The binder covers a mostly helical patch on a conserved domain protein from Streptococcus, where exposed tyrosines sit among acidic side chains and neighboring loops add a small hydrophobic surface. All structures and binding outcomes here are computed, and none has been measured.

Target: MDAIRIYARSQVQPVLEKYIYQAYENDLKAIKVTVFYPVDDQEAKRIIELCRDIPAVLDAKWLFGTVIFKVYLKH

Starting antibody Fv: VH: EVQLLESGGDLIQPGGSLRLSCAASGVTISDYPMSWVRQAPGKGLEWVSIIYPDEPTDYADSVKGRFTISRDNSKNTLYLQMHSLRAEDTAVYYCARLFWMYFMDVWGKGTTVTVSS VL: DIVMTQSPSFLSASVGDRVTITCRASQGIKKRLAWYQQKPGKAPKLLIQAAKLLQSGVPSRFSGSGSGTEFTLTISSLQPEDFATYYCQQGGSPPYTFGQGTKVEIK

Predicted complex (target, then binder):
């Protein structure tokens, strides 16, 4: 189960697309995304929506109150 | 809703030049790879060119040196500048937005270029 | 360049038939394969991306499979509106080449 580290809000979309691309090709069922900046409810919603817009994503969940998201992939 | 609309197709003589435009709405085209794809009458699809968000370009061998893809971000418009046109360039030209894994999820309606004496 | 070869180039089938179209890549492209449908006088429409991911709004009778060099598009129960030409396209490396197309006629 691979982990992604993101250090800026502007990096979220390009980093997600790249690593979800790789995870899908490697038949992974899920990945963990960690951001290295503060996350409020509004930012968590934005990140979940960005994940759900990626074609291979089945679902995305915020580990509430953390900087961690779990992204589930279609298989 | 993302929409792409091509224009600039015309009847032109061999050796001529033409510039195609693709106006985009509902998307900022500088954020995505964009491509031109053409289809000669009664034939299949042929990939022509791509421009990436960071501005590198690539072309099919059949058009290298004659065609230039570009975009004007202030007008949200993609261009294909064509020079030294040949009869085999006769086709409907589509612009397309590429998304995740470089698949063309949005296509324009096409514009027709006819190169004939 | 990666050459994409479709088979068959032409097929005729009845409403309700199961139809399978094959696309073969001249070198491995992992899952980087799309299927498009094109009806006469219209722009192509993306059906399936990344070998098997169905586009929103595409009927579930369409499915894709494959990896590496061999890919299939299946229509489980052919409908009258499925009369079209189908193209595969590789997304592995530029130039992003298409197959030659498969024209499907409804008997």
């Amino acid at each position: 189960m691979d982990a992604i580290r993101i250090y800026a809000r502007s990096q979220v979309q390009p980093v997600l697309e790249k690593y979800i691309y790789q995870a899908y090709e490697n038949d992974l069922k899920a990945i963990k995304v960690t951001v290295f900046y503060p996350v409020d409810d509004q930012e968590a919603k934005r990140i979940i929506e960005l994940c759900r817009d990626i074609p291979a994503v089945l679902d995305a969940k915020w580990l509430f109150g953390t900087v961690i998201f779990k992204v589930y992939l279609k298989h | 809703e993302v929409q792409l609309l091509e224009s600039g197709g015309d009847l032109i003589q061999p050796g001529g030049s033409l510039r195609l435009s693709c106006a985009a709405s509902g998307v900022t085209i500088s954020d995505y790879p964009m491509s031109w794809v053409r289809q000669a009458p009664g034939k299949g699809l042929e990939w022509v060119s791509i421009i990436y968000p960071d501005e590198p370009t690539d072309y099919a061998d059949s058009v290298k040196g004659r065609f230039t893809i570009s975009r004007d971000n202030s007008k949200n418009t993609l261009y294909l500048q064509m020079h030294s046109l040949r009869a085999e360039d006769t086709a409907v030209y589509y612009c397309a937005r590429l998304f995740w894994m470089y698949f063309m999820d949005v296509w324009g309606k096409g514009t027709t270029v006819t190169v004939s004496s | 360049d990666i050459v994409m070869t479709q088979s068959p180039s032409f097929l005729s089938a009845s409403v309700g038939d199961r139809v399978t179209i094959t696309c073969r890549a001249s070198q491995g492209i992992k899952k980087r394969l799309a299927w498009y449908q094109q009806k006469p006088g219209k722009a192509p429409k993306l059906l399936i991306q990344a070998a098997k991911l169905l586009q929103s709004g595409v009927p579930s009778r369409f499915s894709g499979s494959g990896s590496g060099t061999e890919f299939t598009l299946t229509i489980s129960s052919l409908q009258p509106e499925d009369f079209a030409t189908y193209y595969c396209q590789q997304g592995g490396s530029p130039p992003y080449t298409f197959g030659q197309g498969t024209k499907v006629e409804i008997k």

Binder residues carry HC or LC for heavy or light chain, and bare residues belong to the target. Numbering runs sequentially along each chain.

At the start, HC W100 in CDR-H3 lies against E17, I20, Y21, Y24, I54, P55 and A56, and hydrogen bonds to the E17 backbone. HC F99 touches P55, and HC M101 touches Y21 and E25. In CDR-L1, LC K31 and LC R32 form salt bridges with D27 and E25 respectively, while CDR-L2 gathers around Y24. This design is the current lead until a variant beats it.

Swap in HC Y32R + HC F99L and the binder is predicted to bind about like the current lead. The new CDR-H1 arginine only grazes E17, and the leucine gives up the phenylalanine's contact with P55. HC W100 trades I20, Y24 and I54 for K18, while LC K52 gains a hydrogen bond to the H75 backbone. Gains and losses may simply cancel, and neither change is kept.

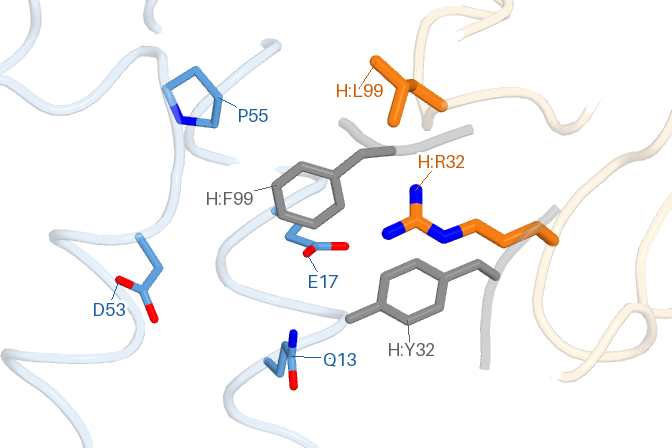
HC F99L and HC Y32R near Q13, E17, D53 and P55, with old side chains gray, new ones orange and target residues blue. In every panel, a dashed line is a polar contact in that particular model; some don't hold up in repeat predictions, and the text doesn't count them.

With LC K31R + LC R32K + LC K52R in place, predicted binding rises. LC R31 keeps the D27 salt bridge and Y24 contact, extends over Y21 and E25, and adds hydrogen bonds to Y21 and the Y24 backbone. LC R52 leaves Y24 and H75 to pair with D27 too. LC K32 rests on Y21, giving up the E25 salt bridge, and HC F99 now meets D53. Arginine's broad, hydrogen-bonding tip plausibly suits this acidic, aromatic edge, though no single change can take the credit. This becomes the current lead.

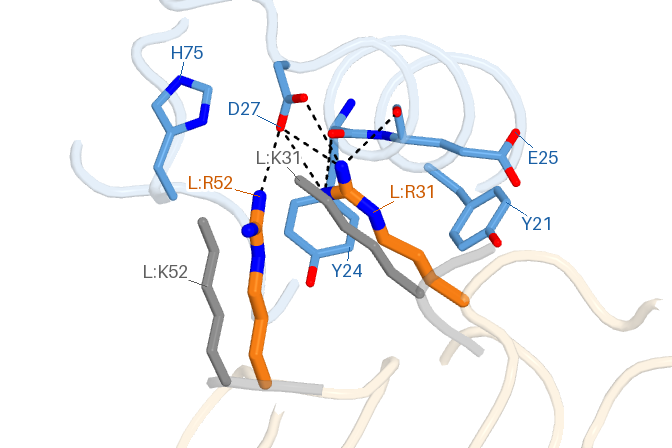
LC K31R and LC K52R beside Y21, Y24, E25, D27 and H75.

Predicted binding verdict for HC F99H + LC I29E + LC K30F: worsened. The histidine adds a hydrogen bond to D53, the phenylalanine touches E25 as the lysine did, and the glutamate loses a faint contact with Y21. Those contacts hardly explain the drop. Making CDR-L1 more negative beside an acidic surface may contribute.

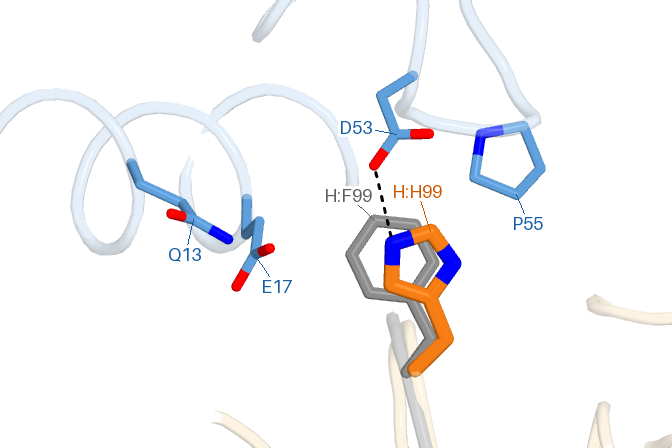
HC F99H with Q13, E17, D53 and P55.

Checked in silico, HC W100F + LC K30R + LC R52K looks like a large downgrade. The model finds no reliable docking, so there are no new contacts to read. Each swap looks conservative, but together they disturb the tryptophan's broad footprint, a contact with E25 and a salt bridge to D27.

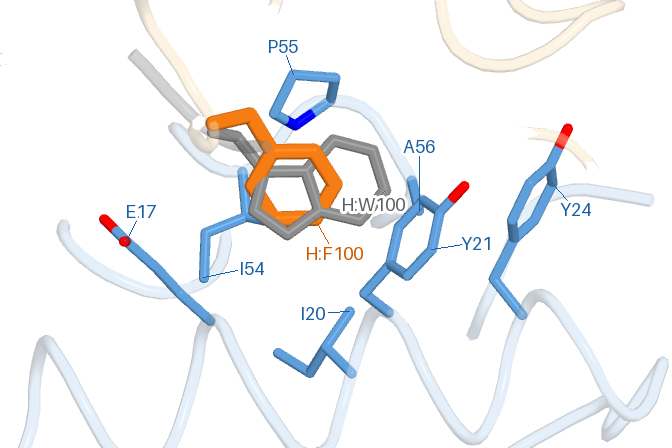
HC W100F among E17, I20, Y21, Y24, I54, P55 and A56.

Under HC M101A + LC K32R, computed affinity for the target goes down sharply. Both original side chains lean on Y21, and the variant has no dependable placement. Shortening one neighbor of that ring while enlarging another may upset the fit, but their effects can't be separated.

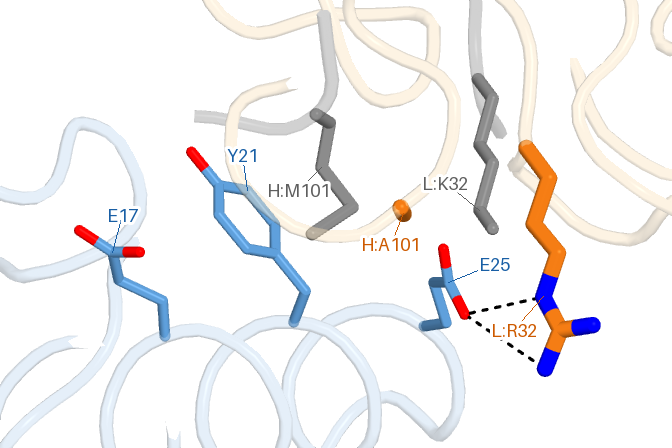
LC K32R and HC M101A near E17, Y21 and E25.

The model says HC W100F + LC G92E + LC Y96F weakens the interface. Phenylalanine still reaches Y21, I54, P55 and A56, but loses I20 and E17, including the backbone hydrogen bond. That fits a smaller ring lacking tryptophan's NH donor. The CDR-L3 positions make no lasting target contact before or after, though they could act indirectly.

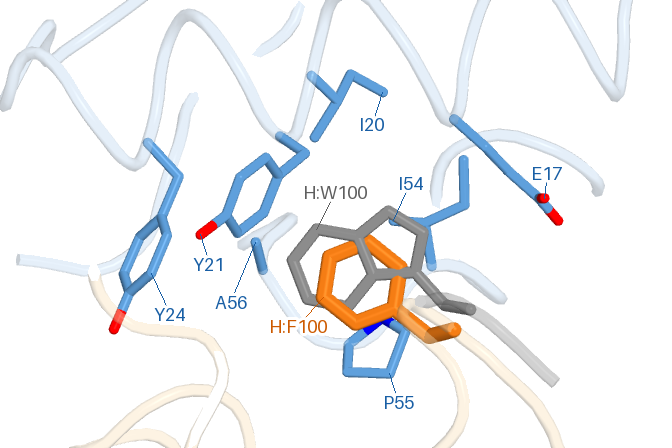
HC W100F against E17, I20, Y21, Y24, I54, P55 and A56.

Swap in HC L98N + HC W100F + HC M101A and the binder ends up much weaker in the prediction, without a trustworthy pose. HC L98 has no steady hold on the target, but the other two residues both cover Y21. Shrinking them together probably strips too much nonpolar surface from CDR-H3.

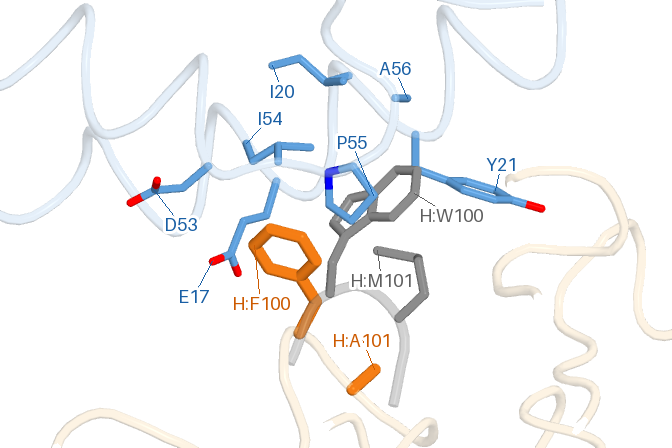
HC W100F and HC M101A overlaid on the earlier design's pose, with E17, Y21, I54 and P55.

With HC P56S + LC K30G in place, modelled binding rises. The CDR-H2 position stays clear of the target either way. Glycine only brushes Y21 and E25 where the lysine lay against E25, yet the backbone of neighboring LC R31 gains a hydrogen bond to E25. Extra flexibility may let CDR-L1 settle closer, although the serine could contribute too. Both changes pass into the current lead.

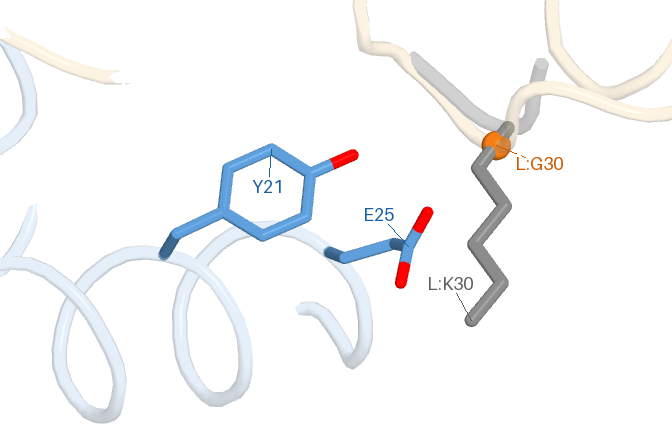
LC K30G beside Y21 and E25.

The computed verdict on HC F99Y + LC I29Y + LC G30E is that binding worsens. HC Y99 merely skims E17, D53, I54 and P55, and LC Y29 finds no stable partner. LC E30 hydrogen bonds to Y21 but puts its negative charge close to E25, while LC R31 gains a salt bridge with E25 and loses its packing on Y21. Repulsion and looser packing may outweigh the new polar contacts.

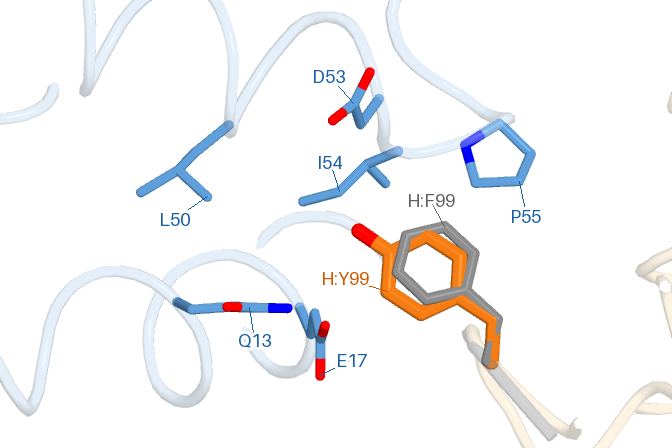
HC F99Y near Q13, E17, L50, D53, I54 and P55.

Run in silico, HC F99I + HC M101A comes out as a major downgrade. The changes replace the ring that meets D53 and trim the side chain that meets Y21, and no convincing complex emerges. Alanine at HC 101 is again a suspect, but again it has company.

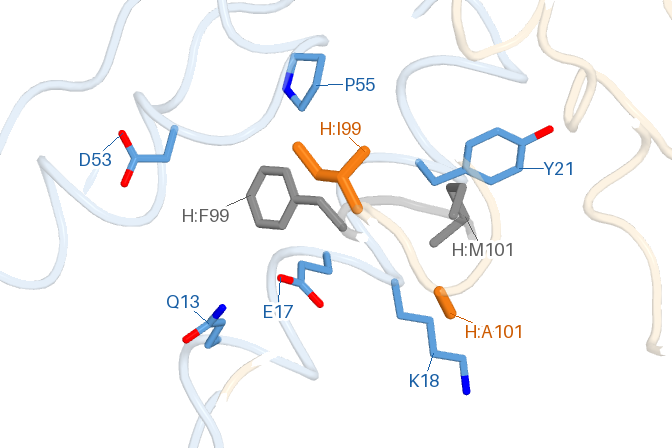
HC F99I and HC M101A laid onto the earlier design's pose, near E17, Y21, D53 and P55.

Under HC F99K + HC W100M + LC R52A, predicted affinity drops steeply, and the binding mode is unresolved. Lysine could in principle pair with D53. However, methionine lacks tryptophan's flat ring and hydrogen bond donor, and alanine cannot form a salt bridge with D27, so both chains probably lose support.

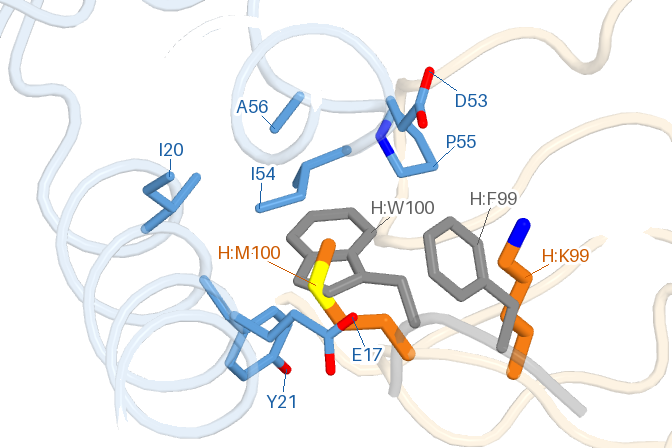
HC W100M and HC F99K with E17, I20, Y21, D53, I54, P55 and A56.

According to the model, HC M101A + LC K32R + LC R52K weakens the interface. This time the complex is defined: the alanine still touches Y21, and LC R32 adds a hydrogen bond to it through its own backbone. LC K52 leaves D27 for Y24 and the H75 backbone, and LC R31 stops packing on Y21. Those losses may explain the result, along with the smaller side chain at HC 101.

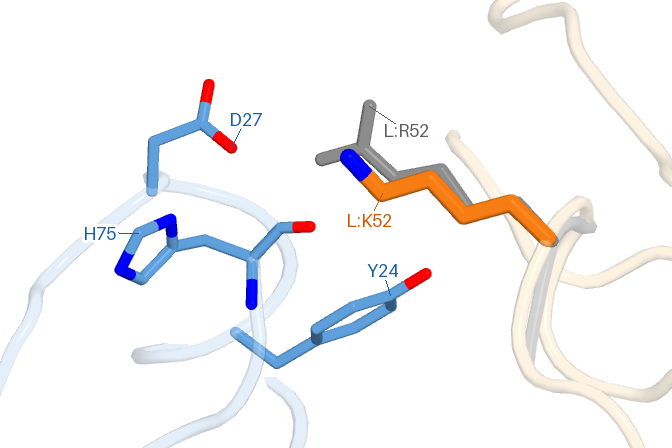
LC R52K beside Y24, D27 and H75.

Swap in HC F99A + LC R31D + LC R52L and the predicted binder is far weaker, with no credible placement. Both arginines that pair with D27 disappear, and an aspartate lands in the position facing E25 and D27. Lost attraction plus repulsion is a reasonable reading, with the missing HC F99 ring a possible further cost.

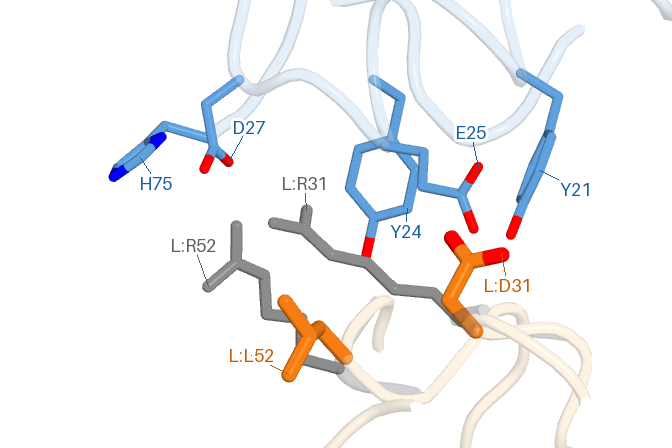
LC R31D and LC R52L overlaid on the earlier design's pose, with Y21, Y24, E25, D27 and H75.

With HC W100Y + LC R31I + LC R52Y in place, computed binding falls a long way, and the model cannot settle on a pose. No acid is introduced here, but the D27 salt bridges are again impossible, and tyrosine differs from tryptophan in both shape and donor position. Neutral bulk seems a poor substitute for this set of side chains.

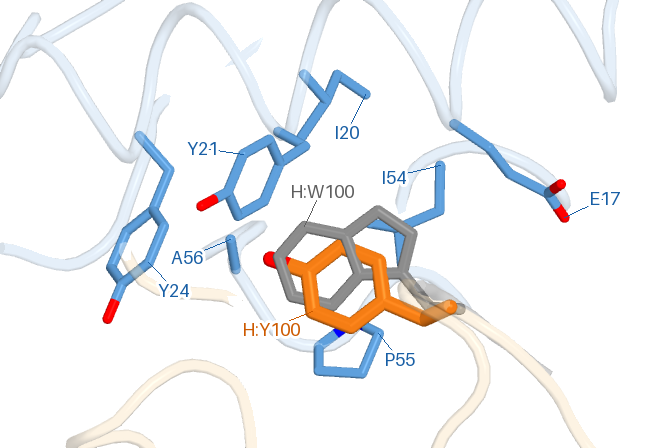
HC W100Y placed on the earlier design's pose, among E17, I20, Y21, Y24, I54, P55 and A56.

Predicted verdict with HC L98Q + HC F99I in the binder: much worse. Neither new side chain holds on to the target, so the D53 contact goes unreplaced, and LC R31 loses its packing on Y21. That is a small visible loss for such a large drop. A polar glutamine and a branched isoleucine may also alter how CDR-H3 sits.

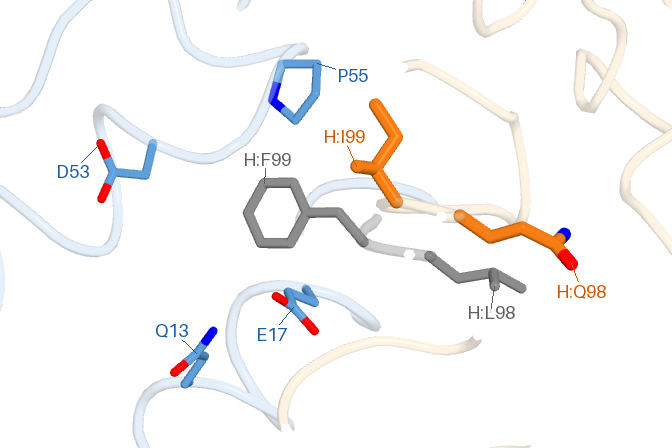
HC F99I and HC L98Q near Q13, E17, D53 and P55.

Tested in silico, HC W100L + LC G30Y + LC L53I looks like a severe downgrade, with no reliable complex. Leucine offers less surface than tryptophan, and tyrosine adds bulk where glycine sits near Y21 and E25. Isoleucine reshapes a CDR-L2 side chain that nestles among Y24, P55, A56 and K74. Any of these could be responsible.

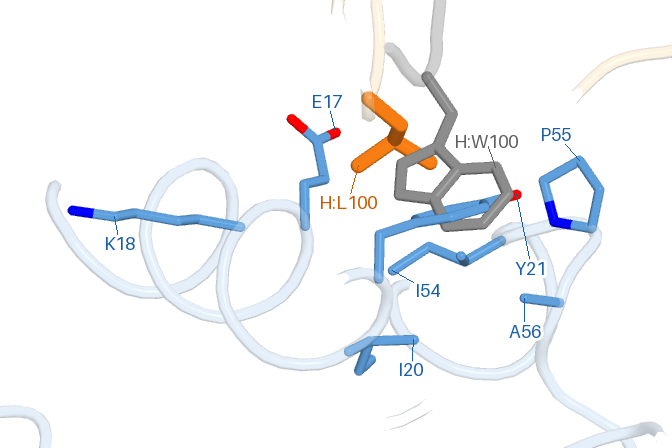
HC W100L with E17, K18, I20, Y21, I54, P55 and A56.

Under HC L98Q + HC F99I + LC G91L, predicted affinity goes up greatly, and the binder shifts on the target. HC I99 now lies against E17 and Y21, where the phenylalanine met D53. HC W100 releases E17 and Y21, while CDR-H1 joins in: HC D31 hydrogen bonds to Q11, and both it and HC Y32 touch P14.

The same heavy-chain pair fared badly on the same lead, so LC G91L is what makes the difference in this background. Neither LC L91 nor HC Q98 steadily contacts the target, which suggests that the CDR-L3 leucine works by repositioning the binder's loops. It is never tested alone. All three changes are carried forward.

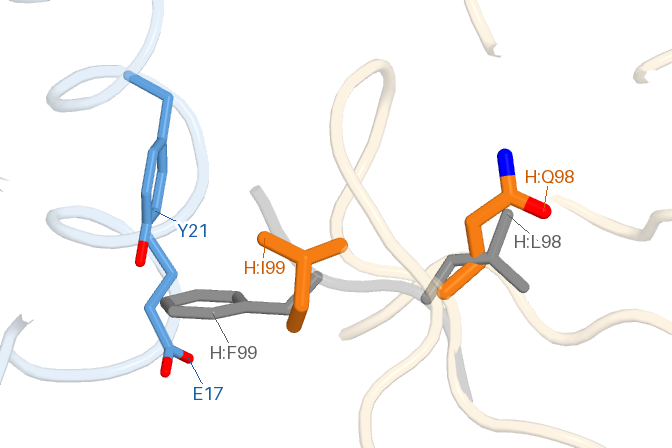
HC F99I and HC L98Q with E17 and Y21, the earlier binder overlaid on this variant's pose.

That variant is the best overall, with a confidently modelled interface and far better predicted binding than the start. It carries HC P56S + HC L98Q + HC F99I + LC K30G + LC K31R + LC R32K + LC K52R + LC G91L.

Final design: VH: EVQLLESGGDLIQPGGSLRLSCAASGVTISDYPMSWVRQAPGKGLEWVSIIYPDESTDYADSVKGRFTISRDNSKNTLYLQMHSLRAEDTAVYYCARQIWMYFMDVWGKGTTVTVSS VL: DIVMTQSPSFLSASVGDRVTITCRASQGIGRKLAWYQQKPGKAPKLLIQAARLLQSGVPSRFSGSGSGTEFTLTISSLQPEDFATYYCQQLGSPPYTFGQGTKVEIK

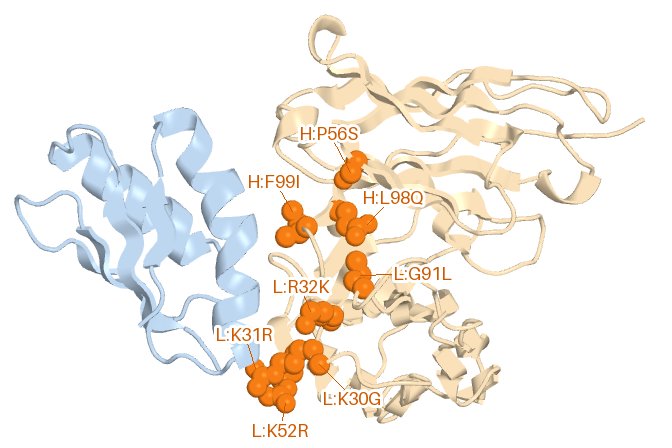
The whole final complex, with the target pale blue, the binder pale orange and side chains that differ from the start as orange spheres.

For this target, the predictions favor nonpolar and aromatic cover for the tyrosines, with positive charge beside the acids. In the final pose, Y21 is surrounded by HC I99, HC Y102, HC F103, LC L53 and the framework residue LC Q49, which also hydrogen bonds to it. Y24 is held by LC R31, LC A50 and LC L53, whose leucine also covers P55 and A56. Long basic side chains suit the acidic edge: LC R31 pairs with D27, LC K32 pairs with E25, and LC R52 now reaches the H75 backbone. Hydrogen bonds from HC D31 to Q11, HC Y32 to E17 and HC Y102 to E25 extend the grip along the helix.

The predictions also favor keeping HC W100 and HC M101. Every variant replacing either does worse, though always alongside other changes, and in the final pose the tryptophan rests on K18 while the methionine has no clear contact. Glycine serves well at LC 30, and HC Q98 with HC I99 is favored only together with LC L91. The things to avoid are acids in CDR-L1 near E25 and D27, removing the LC 31 and LC 52 arginines, and trimming HC W100 or HC M101.